Designing a minibinder against an integrase SAM-like domain

How does a small helical protein hold on to a surface where acidic and basic side chains lie among aromatic rings, spread over both helices and loops? Any polar group it covers gives up water and needs a partner in return. That is the problem posed by our target, a bacterial integrase SAM-like N-terminal domain-containing protein.

Here is the target: MNNLTDREINEAKKRTKYIYPDNISHEHNDCIKIAYEWLDAQKKNKSQTTKRFMLKHYIQEWSGKYISTSDVEVAATLHPEINGQYPFYNISSRLTEPSVSRLENIGEPEHSNTNRNKHKSEIYKLHE

And here is the starting binder: MEKITIEQLRRLEKLDDQLYSYDGKTGEELYEAYQQGRLEAKSEEAFETVKEFAELEEEIEEEQ

Predicted starting complex, target first:
Amino acid sequence: MNNLTDREINEAKKRTKYIYPDNISHEHNDCIKIAYEWLDAQKKNKSQTTKRFMLKHYIQEWSGKYISTSDVEVAATLHPEINGQYPFYNISSRLTEPSVSRLENIGEPEHSNTNRNKHKSEIYKLHE
Amino acid sequence: MEKITIEQLRRLEKLDDQLYSYDGKTGEELYEAYQQGRLEAKSEEAFETVKEFAELEEEIEEEQ
């Protein structure tokens, strides 16, 4: 699935079990597409993590865009291999750094043009 | 599975966002430094926020 449509995304928002249902925040569907690409790069495990894995800062640093918890939740709902509920997903703690080429179809990545000294490749054990 | 309430998760997320806004470090990074005695406080406000985060983490751990 290389191209998420707005229709698929908006449908997924309706079935997403948000952890904070009184504080849902979506700025743009592109934020969800970015979260989806980051999640898709990760290795998937059989079972959810047993310790919380607070993902949104990793995604924000990699992409250079603001990503909400709600955006990650919809992206996880869309992904066929991801199970669980934020922040307990079946994603390997041995993180894979996604290729920046994943961002080419979503919009201009800001991490290359911002003061993004916070992106740290060393948090990733694997690289695409 | 770690036992954590939605209220605790919400509070952790807010404190984590505040800490990230100060200097781009996650609450977990700062908590680890705090526990190891190597926290370099950038301001009194940042230090107090790390303390709140640490107290909440300790509360969660006690409930396991």

Every structure and outcome here is computed, with no experimental confirmation. Each trial makes its substitutions in the running best and is compared with it.

We begin with isoleucine 6 to valine, lysine 14 to glutamate and glutamate 28 to aspartate. Once these are in the sequence, predicted affinity is higher. In the binder's first helix, Ile6 only grazes the target's Ile19 and Tyr20, whereas the smaller valine settles against that tyrosine. Position 14 has no lasting contact either way, and Asp28, in the second helix, just reaches the target's Arg52. The binder's Leu9 and Glu13 also gain packing against the target's Tyr86. A closer fit of the first helix may be the reason, though we cannot divide the credit. All three substitutions carry forward.

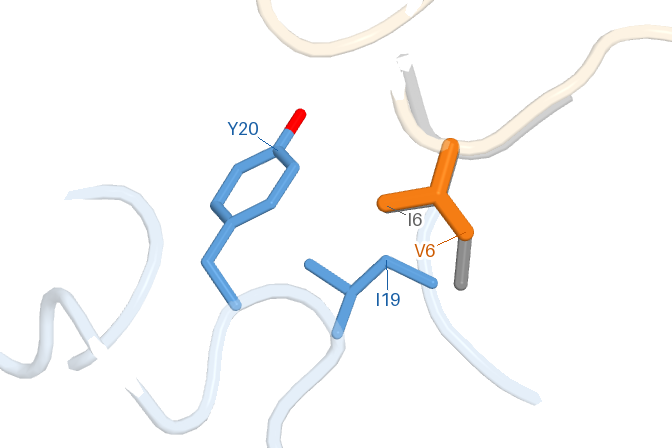
Isoleucine 6 to valine beside the target's Ile19 and Tyr20, with the old side chain gray, the new one orange and target residues blue. Dashes in these pictures mark polar contacts in a single prediction; the description keeps to bonds found in a majority of the models.

Next come aspartate 16 to glycine, alanine 33 to leucine and phenylalanine 53 to tyrosine, one in each helix. The modeled complex suggests that they tighten binding greatly. Position 16 gives up a hydrogen bond to the target's His57, position 33 stays out of the interface, and Tyr53 merely brushes the target's Met54. Elsewhere, the binder's Val6, Leu12 and Glu13 gain packing on the target's Ile19, Met54 and Lys56, respectively, while some other packing is lost. Perhaps glycine lets the helix reseat, but the contacts do not readily explain so large a gain. We keep all three.

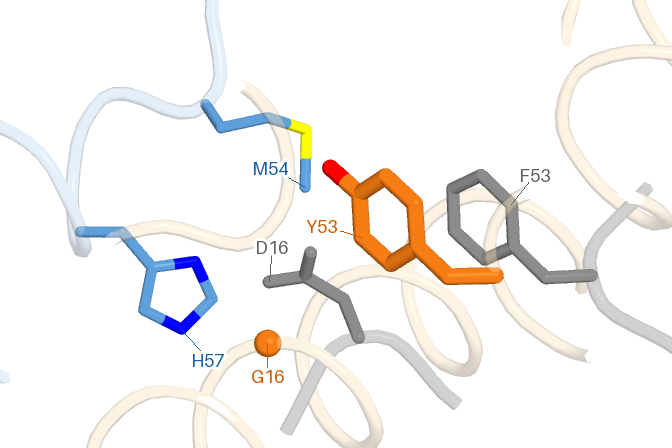
Aspartate 16 to glycine and phenylalanine 53 to tyrosine, with the target's Met54 and His57.

Carrying tyrosine 20 to serine, glutamate 40 to lysine and glutamate 57 to leucine, the modeled complex appears far less stable than the running best. The binder's Tyr20 lies against the target's Glu61, a contact that little serine does not keep. In the third helix, Leu57 trades a salt bridge with the target's Arg52 for packing on the target's Phe53. Position 40, in a loop, has no regular partner. The binder shifts, and its N-terminus loses backbone hydrogen bonds. These substitutions are dropped.

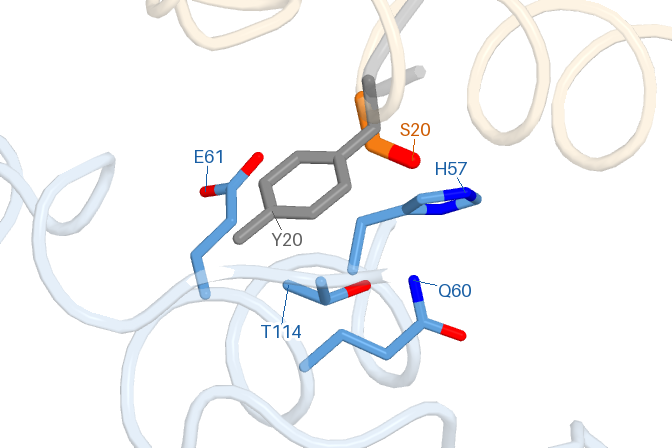
Tyrosine 20 to serine, near the target's His57, Gln60 and Glu61.

With glutamate 2 to methionine, glutamate 13 to tyrosine and tyrosine 53 to leucine installed, the design is predicted to be a far poorer binder. It has no reliable placement on the target, so we can reason only from the old contacts. Glu2 pairs with the target's Arg52, and Glu13 hydrogen bonds to the target's Tyr20, Thr69 and Tyr86. A bulky ring probably cannot serve those hydroxyl groups as a compact carboxylate does.

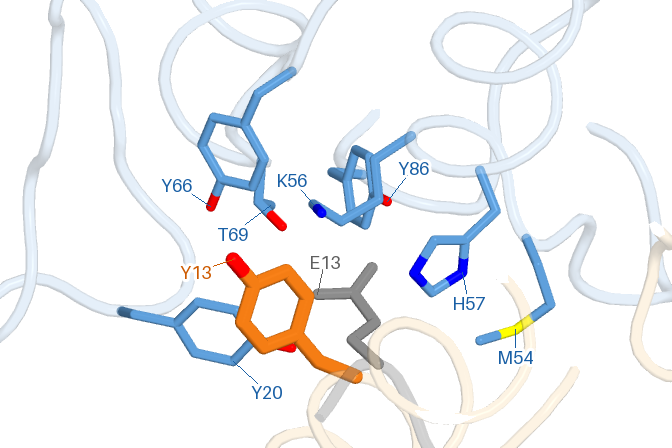
Glutamate 13 to tyrosine, laid onto the earlier pose among the target's Tyr20, Lys56, Thr69 and Tyr86.

Now take leucine 12 to isoleucine, glutamate 13 to tyrosine and glutamate 61 to glycine. Once they are in, expected affinity is much lower, and no trustworthy pose emerges. In the running best, Leu12 rests on the target's Met54, while the binder's Glu61 hardly meets the target. Isoleucine branches closer to the backbone and may fit less well, but the missing Glu13 hydrogen bonds are again a plausible cause.

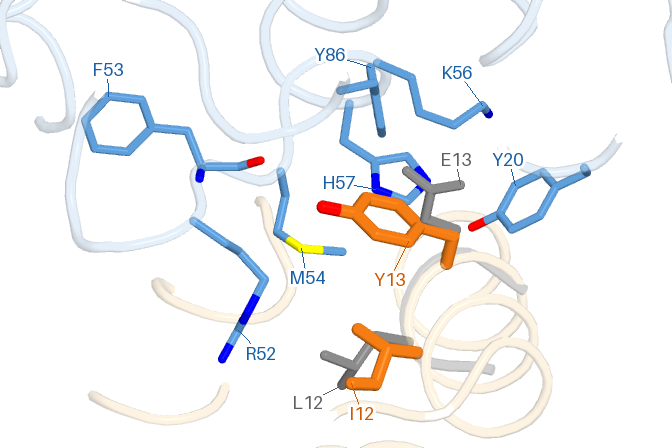
Glutamate 13 to tyrosine and leucine 12 to isoleucine, overlaid on the earlier pose with the target's Tyr20, Met54 and Tyr86.

The sixth trial changes leucine 12 to glycine, aspartate 28 to serine and glutamate 29 to proline. Modeling suggests that this loosens binding sharply, leaving the pose uncertain. Both Leu12 and Asp28 cover the target's Met54 in the running best, and Asp28 and Glu29 hydrogen bond to the target's Tyr58 and Ser121, respectively. Smaller side chains would expose the methionine, and glycine and proline can each unsettle a helix, so there are several suspects.

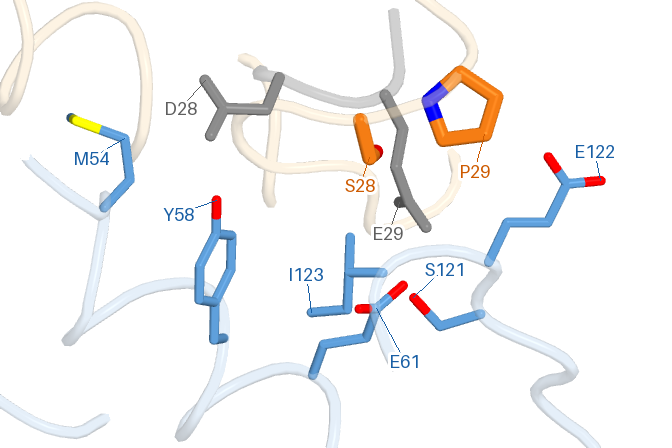
Glutamate 29 to proline and aspartate 28 to serine, placed on the earlier pose near the target's Met54, Tyr58 and Ser121.

Carrying glutamate 2 to lysine, isoleucine 4 to leucine and glutamate 57 to leucine, the computed complex appears much less stable, with no dependable arrangement. All three original residues meet the target's Arg52: the glutamates form salt bridges, and Ile4 lies against it and the target's Phe88. Removing both acids and adding a positive charge probably makes this corner inhospitable to an arginine.

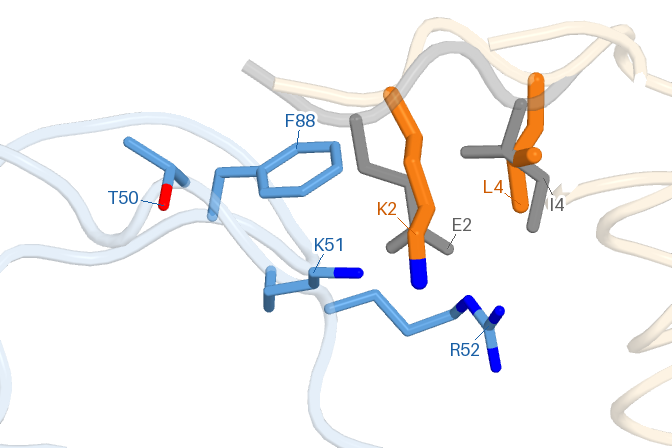
Glutamate 2 to lysine and isoleucine 4 to leucine, set on the earlier pose beside the target's Thr50, Arg52 and Phe88.

With aspartate 17 to proline installed alone, we get a binder predicted to be greatly inferior, and its position is unresolved. Asp17, in the first helix, makes a salt bridge to the target's Lys56 and hydrogen bonds to the target's His57. Proline has no carboxylate for those partners and no amide hydrogen for the helix. The position clearly matters, though lost charge and a distorted backbone could both contribute.

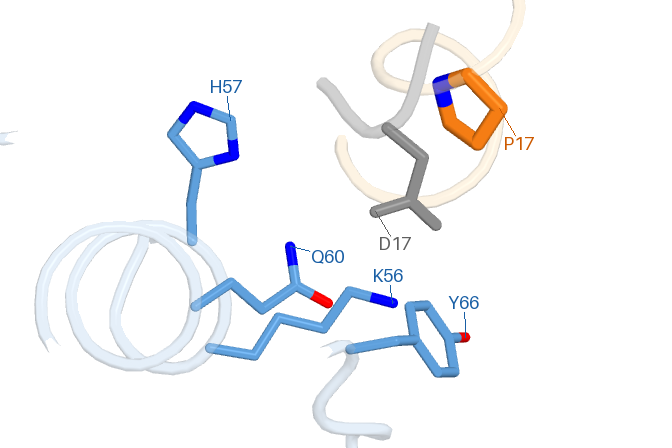
Aspartate 17 to proline, with the target's Lys56 and His57.

Once leucine 9 to glycine, aspartate 17 to asparagine and glutamate 29 to histidine are in the sequence, computed affinity falls steeply, and the binder cannot be placed with confidence. Leu9 normally fills a nonpolar patch formed by the target's Met54, Tyr86 and Pro87, which glycine would leave bare. Asparagine keeps the shape of Asp17 without its charge, and histidine may disturb the bond to the target's Ser121. We cannot separate these effects.

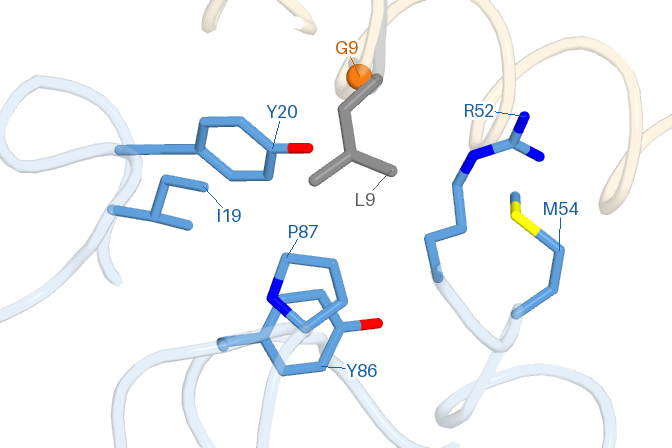
Leucine 9 to glycine, superimposed on the earlier pose by the target's Met54, Tyr86 and Pro87.

We turn to isoleucine 4 to tyrosine, valine 6 to methionine and aspartate 17 to glutamine. The prediction is much looser binding, without a settled pose. Larger side chains may crowd the places where Ile4 meets the target's Phe88 and Val6 meets the target's Ile19 and Tyr20. Glutamine, like proline and asparagine before it, also leaves position 17 without a charge to offer the target's Lys56.

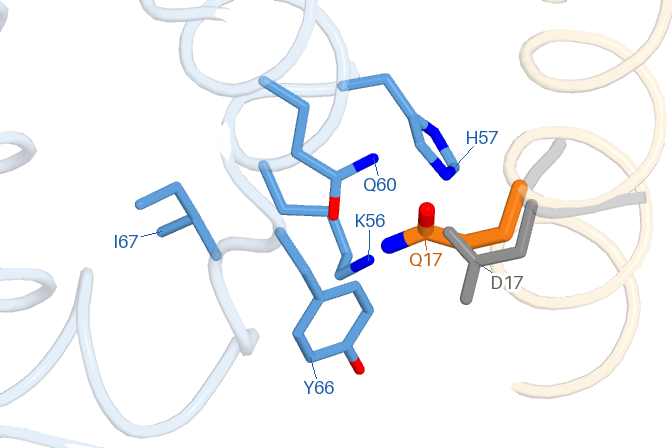
Aspartate 17 to glutamine, laid onto the earlier pose near the target's Lys56, His57 and Tyr66.

Carrying only glutamate 57 to leucine, the modeled complex appears far less stable. The salt bridge to the target's Arg52 gives way to a glancing contact with the target's Phe53. The binder shifts, Met1 leaves the target's Phe88, and Glu2 loses its hydrogen bonds to the target's backbone at Thr50 and Arg52. We see the same losses in the third trial, and this substitution is enough to produce them. The third helix's acid seems to help hold the N-terminal contacts in place.

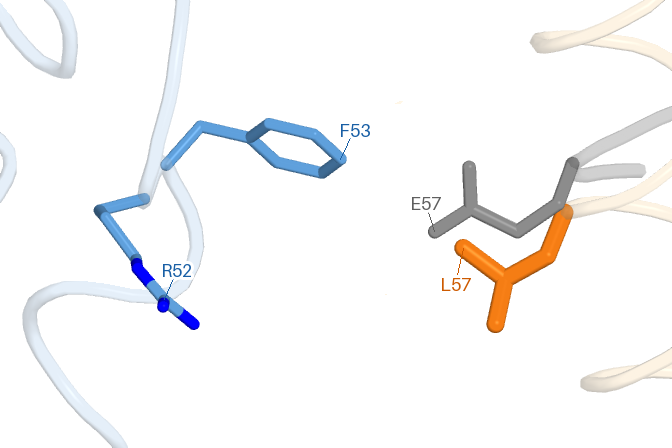
Glutamate 57 to leucine, beside the target's Arg52 and Phe53.

With arginine 10 to leucine installed, the design is expected to be a much weaker binder, and no convincing pose remains. From the first helix, Arg10 lies along the target's Tyr20, shares a backbone hydrogen bond with it, and pairs with the target's Asp22. Leucine offers only hydrocarbon, which suggests that this spot needs arginine's reach and charged tip.

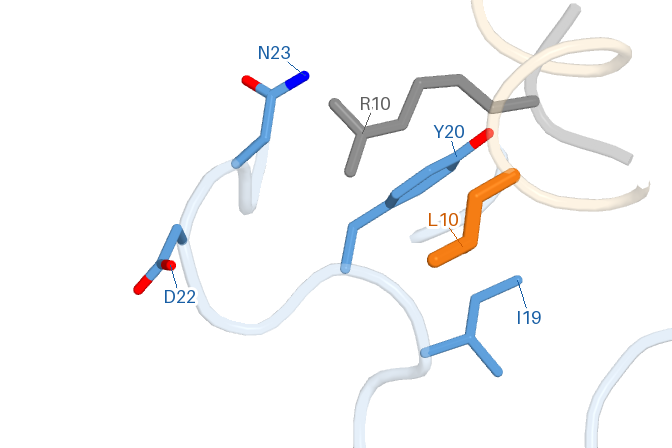
Arginine 10 to leucine, with the target's Tyr20 and Asp22.

Consider arginine 10 to valine, glutamate 13 to tyrosine and glutamate 61 to glutamine. Once these are present, predicted affinity is far lower and the placement is unreliable. Valine cannot pair with the target's Asp22 any more than leucine can, and tyrosine again replaces the well-connected Glu13. The binder's Glu61 only skims the target's Lys51, so it seems the least likely cause.

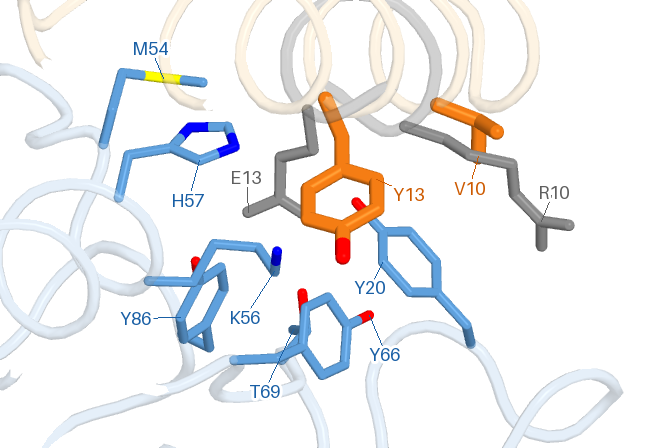
Glutamate 13 to tyrosine and arginine 10 to valine, overlaid on the earlier pose with the target's Tyr20, Thr69 and Tyr86.

For glutamate 2 to methionine by itself, modeling suggests a severe loosening of binding, with no well-defined complex. Glu2, in the N-terminal loop, bonds backbone to backbone with the target's Thr50 and rests on the target's Arg52 and Phe88. Methionine could in principle do both, so the lost salt bridge to that arginine is the likeliest explanation. This substitution could account for the fourth trial's result unaided.

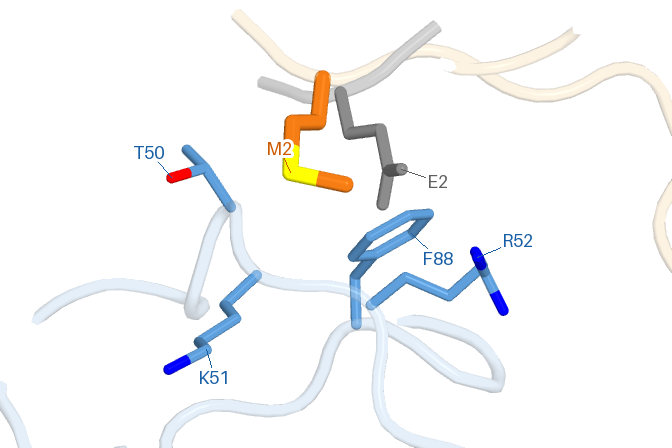
Glutamate 2 to methionine, near the target's Thr50, Arg52 and Phe88.

Carrying valine 6 to glutamate, leucine 9 to glutamine and leucine 12 to alanine, the predicted complex appears much less stable, and its geometry is in doubt. The original residues form a nonpolar stripe along the first helix, running from the target's Ile19 past its Pro87 to its Met54. Making two of them polar and shortening the third presumably removes much of the benefit of burying that face.

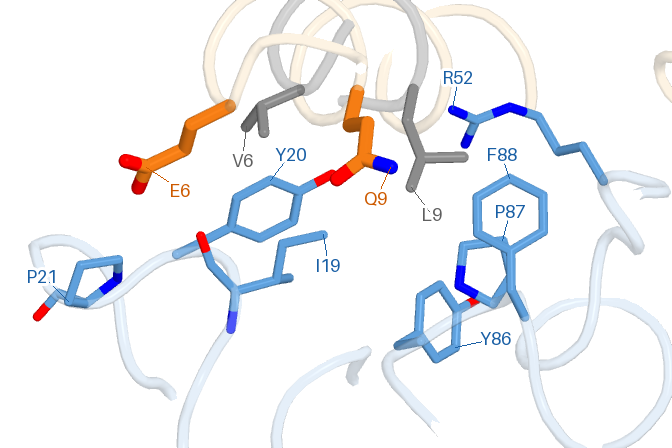
Leucine 9 to glutamine and valine 6 to glutamate, with the target's Ile19, Tyr20, Tyr86 and Pro87.

With leucine 56 to valine installed, the design is predicted to be a better binder. Neither side chain at this third-helix position keeps contact with the target. Elsewhere, Glu29 gains a hydrogen bond to the target's His119, and Glu13 loses a backbone hydrogen bond with the target's His57. The effect is probably indirect, and the contacts do not explain it. The valine stays.

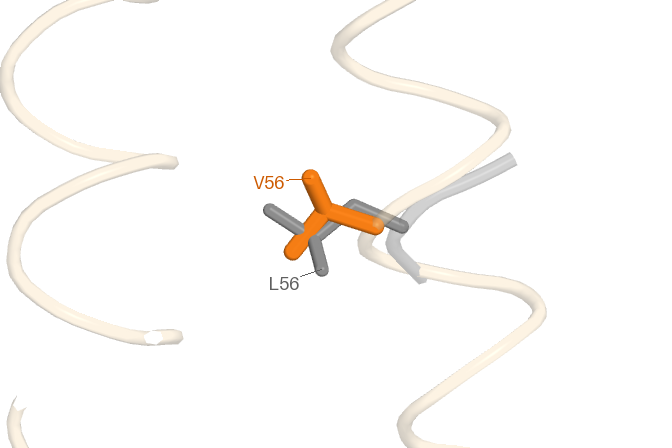
Leucine 56 to valine, with no target residue close enough to draw.

That gives us the overall best design, carrying Val6, Glu14, Gly16, Asp28, Leu33, Tyr53 and Val56. Its interface is modeled with confidence, and it is predicted to bind far better than the start.

Its sequence is: MEKITVEQLRRLEELGDQLYSYDGKTGDELYELYQQGRLEAKSEEAFETVKEYAEVEEEIEEEQ

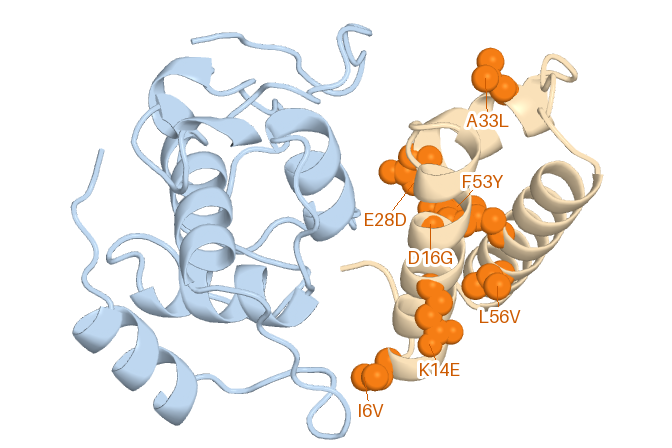
The final complex, with the target pale blue, the binder pale orange and side chains that differ from the start as orange spheres.

So what does this target want? The predictions favor glutamates at binder positions 2 and 57 for the target's Arg52, arginine at 10 for its Asp22 and Tyr20, and aspartate at 17 for its Lys56 and His57. Single substitutions support each of these, though at 17 only proline is tested alone. Combined substitutions suggest, less firmly, glutamate at 13 among the target's hydroxyl groups, and aliphatic side chains at 4, 6, 9 and 12 over its nonpolar patches. Gains come with changes around these anchors, some outside the interface altogether. What the predictions advise against is trading a paired charge for a hydrophobic group, putting proline in the first helix, or stripping that helix of its nonpolar face.